# Mutating a nanobody against a sigma-70 domain

The target is the sigma-70 region 4.2 domain of an RNA polymerase sigma factor from Tuwongella immobilis.

Target sequence: MEESEWARLLKPLTPHQRKILSLRYRIGLSEKEVAIMLGLSESTIGTTCAHCIRELRSLFSHTNTRLAAAS

The binder is a nanobody (VHH) of 124 residues.

Starting sequence: QVQLQESGGGLVQAGESLRLSCAASGGPVFLWTMGWFRQAPGKEREFVASIEWIDGSTYAMDFVKGRFTISRDNSKNTLYLQMNSLKPEDTAVYYCAADDGGRTSTRPEDYDYWGQGTQVTVSS

Predicted structure:
Amino acid sequence: MEESEWARLLKPLTPHQRKILSLRYRIGLSEKEVAIMLGLSESTIGTTCAHCIRELRSLFSHTNTRLAAAS
Amino acid sequence: QVQLQESGGGLVQAGESLRLSCAASGGPVFLWTMGWFRQAPGKEREFVASIEWIDGSTYAMDFVKGRFTISRDNSKNTLYLQMNSLKPEDTAVYYCAADDGGRTSTRPEDYDYWGQGTQVTVSS
Repeated sequence: MEESEWARLLKPLTPHQRKILSLRYRIGLSEKEVAIMLGLSESTIGTTCAHCIRELRSLFSHTNTRLAAAS
Repeated sequence: QVQLQESGGGLVQAGESLRLSCAASGGPVFLWTMGWFRQAPGKEREFVASIEWIDGSTYAMDFVKGRFTISRDNSKNTLYLQMNSLKPEDTAVYYCAADDGGRTSTRPEDYDYWGQGTQVTVSS
């Protein structure tokens, strides 16, 4: 995925969240490596990633978009 | 526009191997679960295996465990199915599919995008 597409995908997130996701999934660092780099716990990195992915899926999912439009 | 394009099917002898590919474009594949289904003549589409794109977690049916391996290439947004020790009963059209909500399901109804399929024929 090109860098500009990555940036567009992550736009709904905060700068802090985008940094964590980019290190985890674009650069490919482990939760432990990101935790060390940023001075955070592994649990915080894991929880942040899970929350962000759930939020992005909610925004971009065809099923969720369809259900939201119907209600 | 989302597109899924399968390739790599063909005619092989029992016991041989084949590798299927599925190139995905036009959507945020990073967020998806992608999988393989197959359909033999006169049968319903049958789930084979899936992979959650983000972390590479896989799930496969028991009838293919040890013989088929699902994988992905993040740089190419391409899904693979490595099929070893092929049997005549593996003869089917193989479909690539994507669930844009990232949920792992074995039901075809839960997948939002589909390829046109690639034929795999295994002769004895």

The site is largely helical. Target residues W6, L9, Y25, I53, L56 and F60 offer a hydrophobic surface, while R57, S61, H62 and T63 offer polar groups. Numbering is sequential along each chain and follows no antibody scheme.

All structures and binding effects here are computed rather than measured. Each variant is made from, and compared with, the best design so far, called the template.

## 1. L31I

Binder L31, in CDR1, rests against target L56, R57 and F60, with a backbone hydrogen bond to R57. What does L31I do to predicted complex formation?

Prediction: Complex formation is disfavoured, and the template stays.

I31 keeps the same partners and the hydrogen bond, so the contacts do not explain the loss. Branching closer to the backbone may fit less comfortably.

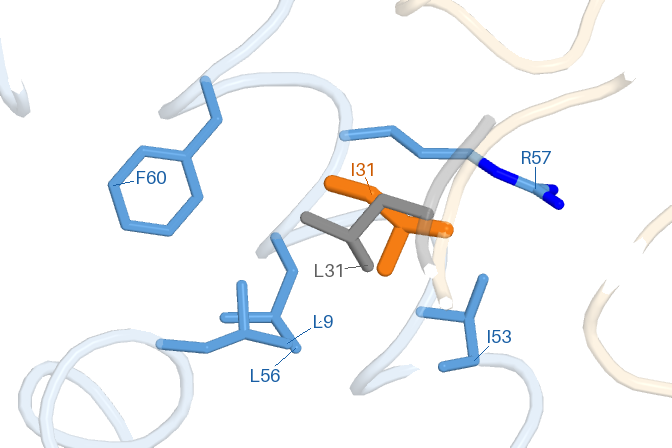
L31I beside target L9, I53, L56, R57 and F60, with the old side chain gray, the new one orange and target residues blue. In every panel, a dashed line is a polar contact in that particular model; the description keeps to bonds found in a majority of the models.

## 2. F30L and R103L

Binder F30, in CDR1, lies against target W6, L9, Y25 and I53, while R103 in CDR3 grazes target T63. If F30L and R103L were the only differences from the template, would predicted binding remain the same?

Prediction: No, it would be expected to decrease, so neither is kept.

L30 holds only W6 and Y25, and L103 has no lasting partner. Leucine probably covers too little of the hydrophobic surface, though either mutation could contribute.

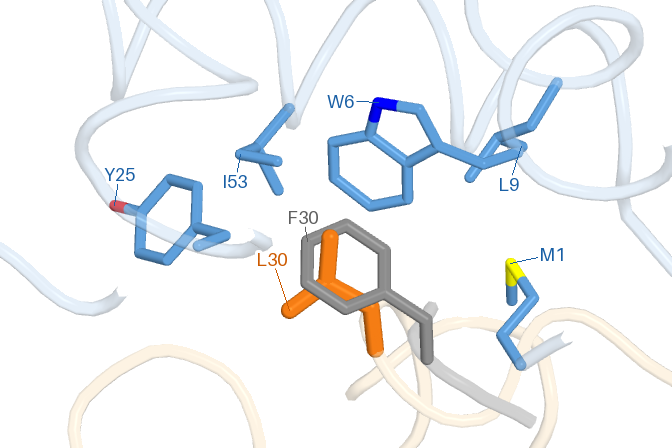
F30L beside target M1, W6, L9, Y25 and I53.

## 3. G102Q and Y113L

In the binder's CDR3, G102 brushes target R57 and Y113 brushes target H62. G102Q with Y113L: keep or toss, binding-wise?

Prediction: Toss; modelled binding worsens greatly.

The nanobody can no longer be placed reliably on the target, leaving no contacts to interpret. The loop may need glycine's flexibility or tyrosine's ring to hold its shape.

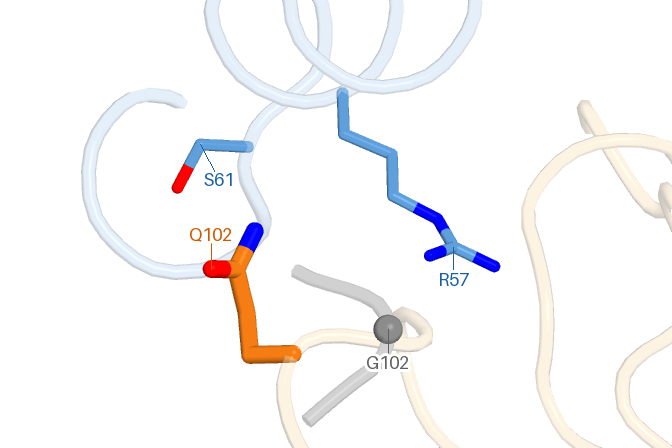
G102Q beside target R57 and S61.

## 4. F30Y

F30Y adds a hydroxyl to the binder ring that touches target W6, L9, Y25 and I53. What is the predicted consequence for binding?

Prediction: Decline. The template keeps F30.

Y30 touches target M1 and W6 and hydrogen-bonds to the backbone of Y25, but leaves L9 and I53. Binder L31 also trades its packing against R57 for L9. Satisfying the hydroxyl seems to draw the ring out of its hydrophobic seat.

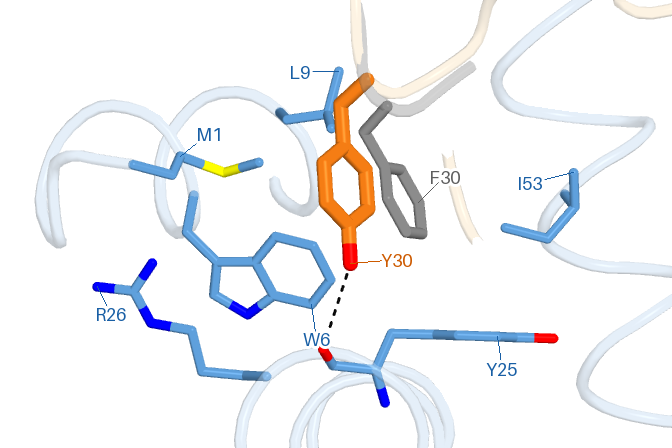
F30Y beside target M1, W6, L9, Y25, R26 and I53.

## 5. I54V

Binder I54, in CDR2, sits against target Y25 and I53. In your view, does I54V make the modelled binder stick better?

Prediction: Yes, computed binding improves, and I54V joins the template.

V54 touches the same residues, so the contacts offer no explanation. Being one carbon smaller, valine may fit with less crowding.

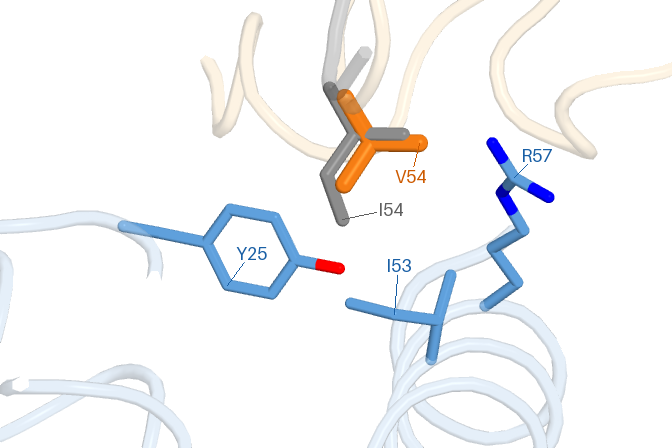
I54V beside target Y25, I53 and R57.

## 6. L31I with V54 in place

Binder L31 still meets target L56, R57 and F60. Suppose you need predicted binding at least as good as the new template's. Does L31I clear that bar?

Prediction: No, it is expected to fall short, and L31 stays.

I31 retains L56, R57 and the backbone hydrogen bond but loses F60. Leucine's shape, beyond its hydrophobicity, appears to matter here.

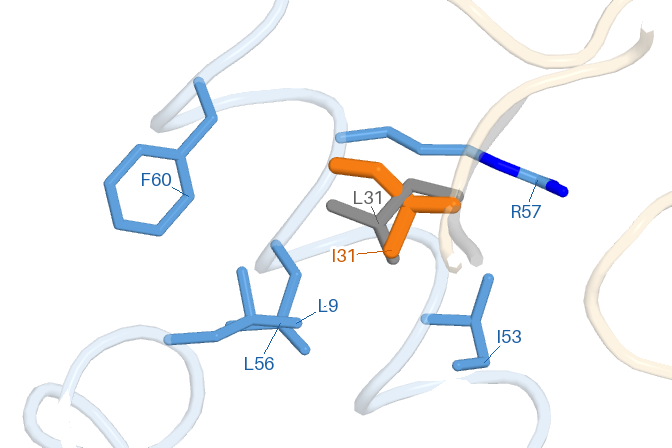
L31I beside target L9, I53, L56, R57 and F60.

## 7. P28W

Binder P28, in CDR1, only skims target M1, L9 and F60 in this template. What outcome do you predict for complex formation with P28W?

Prediction: Complex formation is predicted to be favoured, and P28W is carried forward.

W28 settles against target M1, E5, R8, L9 and F60, and binder F30 gains M1. The broad indole probably covers surface that proline cannot reach, including the nonpolar stems of E5 and R8.

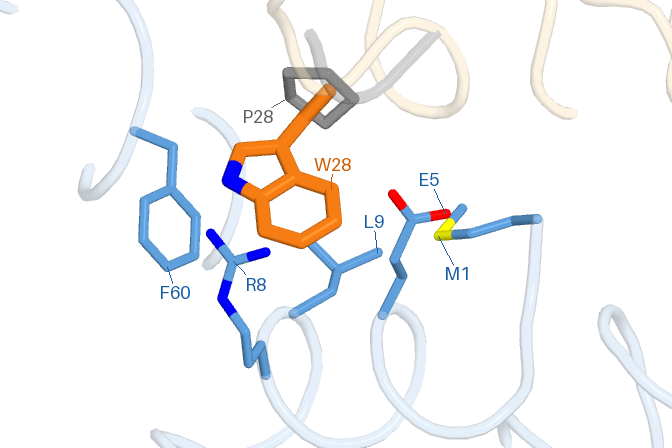
P28W beside target M1, E5, R8, L9 and F60.

## 8. L31I and Y113D

Binder L31 now contacts target L9, L56, R57 and F60, while Y113 lightly touches target H62. With L31I and Y113D as the only changes, would predicted binding stay the same?

Prediction: No, it would be expected to drop sharply. The template stands.

No dependable bound arrangement emerges. L31I is unfavourable alone in earlier templates, and replacing an aromatic ring with a charge may also unsettle CDR3.

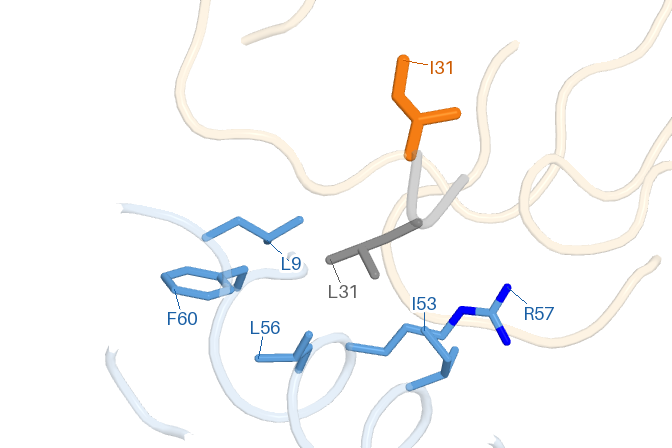
L31I, laid onto the earlier design's pose, beside target L9, I53, L56, R57 and F60.

## 9. E52Q

Binder E52, in CDR2, forms a salt bridge with target R57. Is E52Q one to keep or toss?

Prediction: Either. Modelled binding is about the same, and the template retains E52.

Neutral Q52 makes only glancing contact with R57. The salt bridge apparently adds little, perhaps because pairing the charges barely repays the cost of taking them from water.

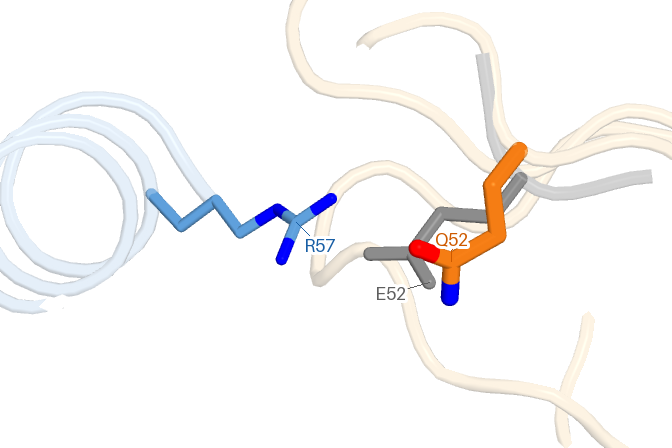
E52Q beside target R57.

## 10. D100E and Y113F

Binder D100, in CDR3, lies against target S61 and H62, hydrogen-bonding to the H62 and T63 backbones and the T63 side chain. Binder Y113 grazes H62. Which word describes the predicted binding effect of D100E with Y113F?

Prediction: None. Neither mutation is adopted.

E100 keeps its S61 and H62 contacts but loses the bonds to T63. F113 sits more fully against H62, and binder F30 loses target M1. Gains and losses may cancel, or each may be minor.

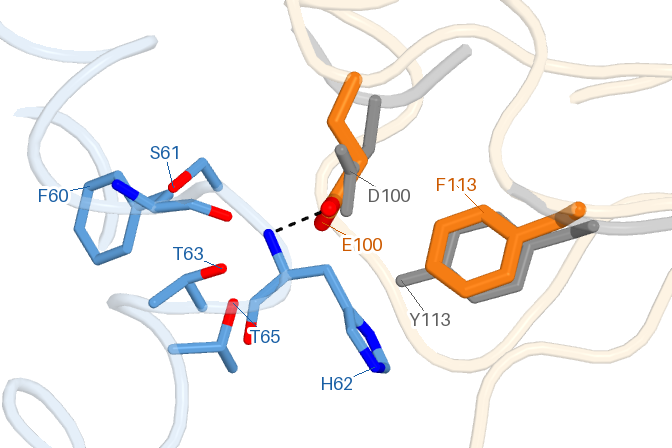
D100E and Y113F beside target F60, S61, H62, T63 and T65.

## 11. D100A

D100A removes the carboxylate from binder D100, which engages target S61, H62 and T63. Would you expect the binder to stick better?

Prediction: No, computed binding stays roughly where it is, and D100 remains.

A100 touches only S61, and binder D112 loses a salt bridge with target R66. This polar network thus seems to contribute little net stability.

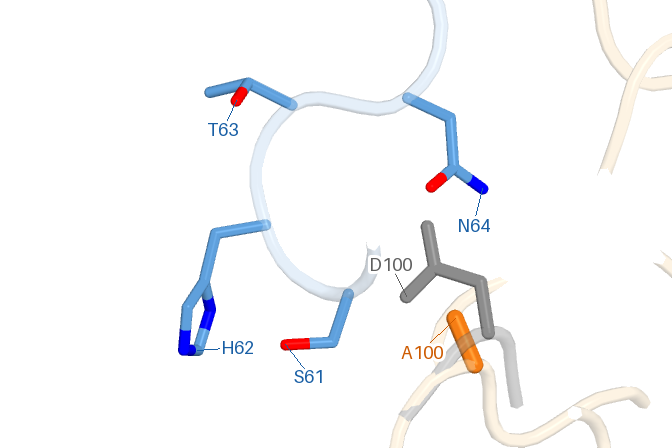
D100A beside target S61, H62, T63 and N64.

## 12. L31F

Binder L31 nestles among target L9, L56, R57 and F60. If the bar is to match the template's predicted binding, does L31F clear it?

Prediction: No, it is predicted to fall far short and is discarded.

The variant has no trustworthy placement on the target. A rigid ring is plausibly too bulky here, which, together with the isoleucine results, suggests a space closely matched to leucine.

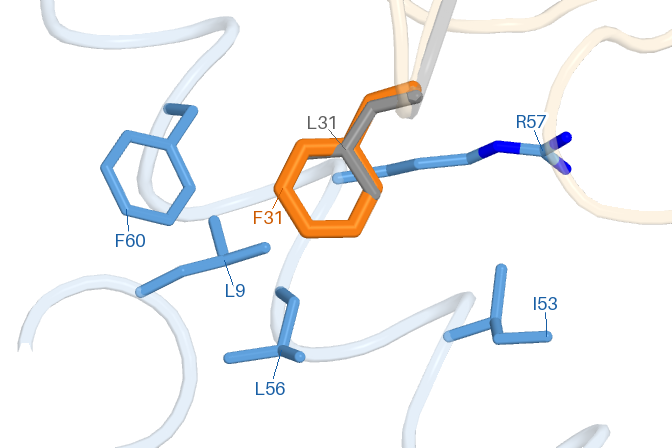
L31F beside target L9, I53, L56, R57 and F60.

## 13. F30I

Binder F30 currently touches target M1, W6, Y25 and I53. How do you predict F30I affects complex formation?

Prediction: Complex formation is computed to be disfavoured, so F30 stays.

I30 reaches only W6 and Y25. Binder L31 loses target L9, although binder D112 gains target H62. Like leucine, isoleucine probably lacks the reach and flat face needed to span this patch.

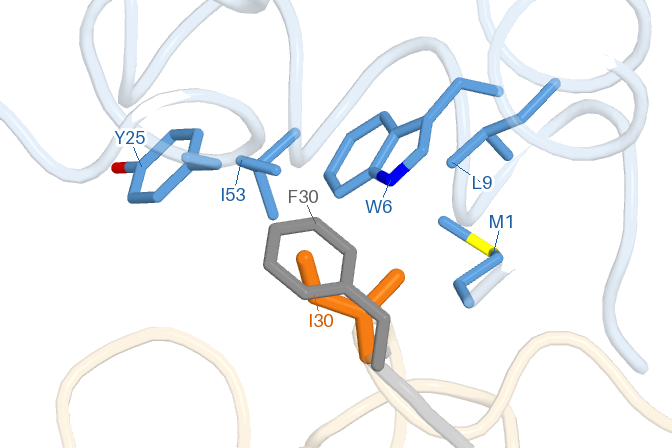
F30I beside target M1, W6, L9, Y25 and I53.

## 14. G101L and D112N

In CDR3, binder G101 skims target R57, S61 and T63. Binder D112 hydrogen-bonds to T63 and forms a salt bridge with target R66. If only G101L and D112N were introduced, would predicted binding remain the same?

Prediction: No, it would be expected to increase. Both enter the template.

L101 rests against S61, N112 has no persistent target contact, and binder D100 stops leaning on target H62. Leucine may add useful packing, or shedding a charge may help, but neither mutation is tested alone.

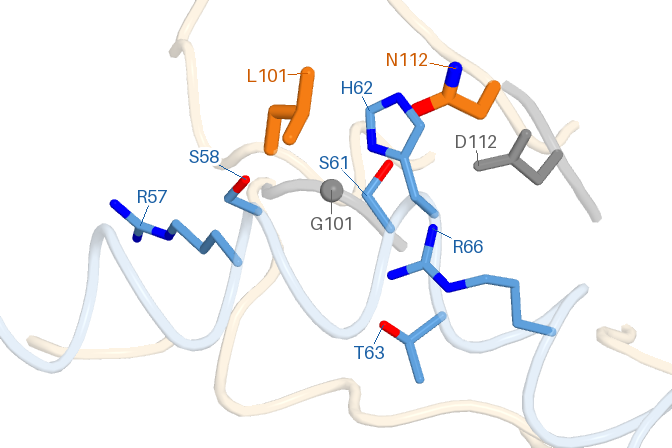
G101L and D112N beside target R57, S58, S61, H62, T63 and R66.

## 15. W28D and V54I

Binder W28 covers target M1, E5, R8, L9 and F60, while V54 meets target Y25 and I53. W28D with V54I: keep or toss?

Prediction: Toss; predicted binding is much worse.

D28 forms a salt bridge with R8 but otherwise holds only L9. I54 keeps valine's partners, binder F30 loses I53, and binder D100 gains a hydrogen bond to target T63. The new polar contacts probably cannot replace tryptophan's packing, though V54I also undoes an earlier gain.

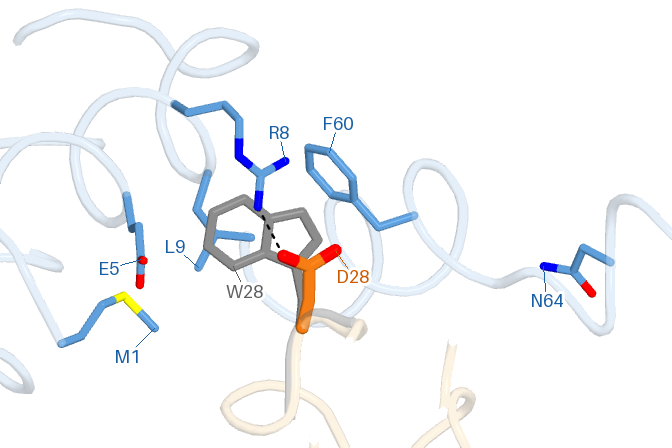
W28D beside target M1, E5, R8, L9, F60 and N64.

## 16. F30I and D100T

Binder F30 spans target M1, W6, L9, Y25 and I53, while D100 touches and hydrogen-bonds to target S61. What do F30I and D100T bring to predicted binding?

Prediction: Decline. It is a large one, and the template is unchanged.

I30 retains only M1 and W6, and T100 hydrogen-bonds to the S61 backbone. Losing the ring is a likely cause, since F30I alone is unfavourable in an earlier template, but threonine may add to the cost.

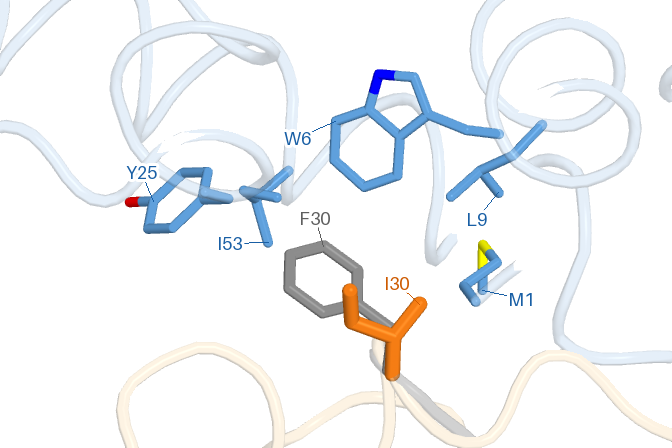
F30I beside target M1, W6, L9, Y25 and I53.

## The best design

The best design carries P28W, I54V, G101L and D112N. It is predicted to bind far better than the starting nanobody, and its interface is modelled with confidence.

Final sequence: QVQLQESGGGLVQAGESLRLSCAASGGWVFLWTMGWFRQAPGKEREFVASIEWVDGSTYAMDFVKGRFTISRDNSKNTLYLQMNSLKPEDTAVYYCAADDLGRTSTRPEDYNYWGQGTQVTVSS

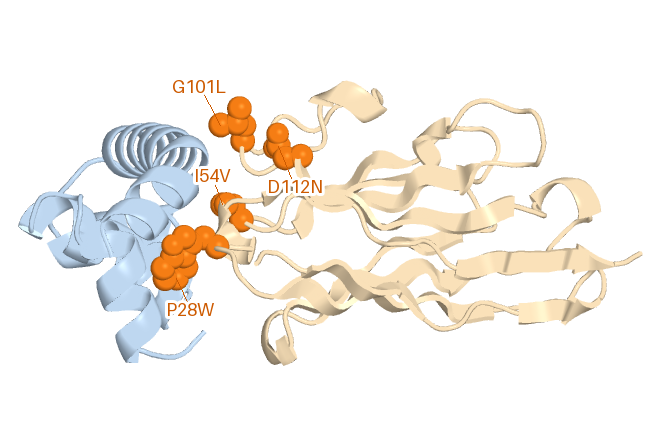
The whole final complex, with the target pale blue, the binder pale orange and side chains that differ from the start as orange spheres.

## What this target wants

The predictions favour a closely fitted, hydrophobic CDR1. Binder position 28 does best with a broad tryptophan ring over target M1, E5, R8, L9 and F60. Position 30 prefers phenylalanine, spanning target M1, W6, L9, Y25 and I53. Position 31 prefers leucine among target L9, L56, R57 and F60, with a backbone hydrogen bond to R57.

In CDR2, valine at 54 suits target Y25 and I53 better than isoleucine. In CDR3, L101 against target S61 and neutral N112 are favoured as a pair. The charges of binder E52 and D100 appear individually dispensable.

The predictions argue against aliphatic side chains or tyrosine at 30, and against isoleucine or phenylalanine at 31. W28D, G102Q and nonaromatic residues at 113 also call for caution, although each appears only alongside another mutation. Overall, modelled binding responds more to the shape of the hydrophobic contacts than to salt bridges or hydrogen bonds.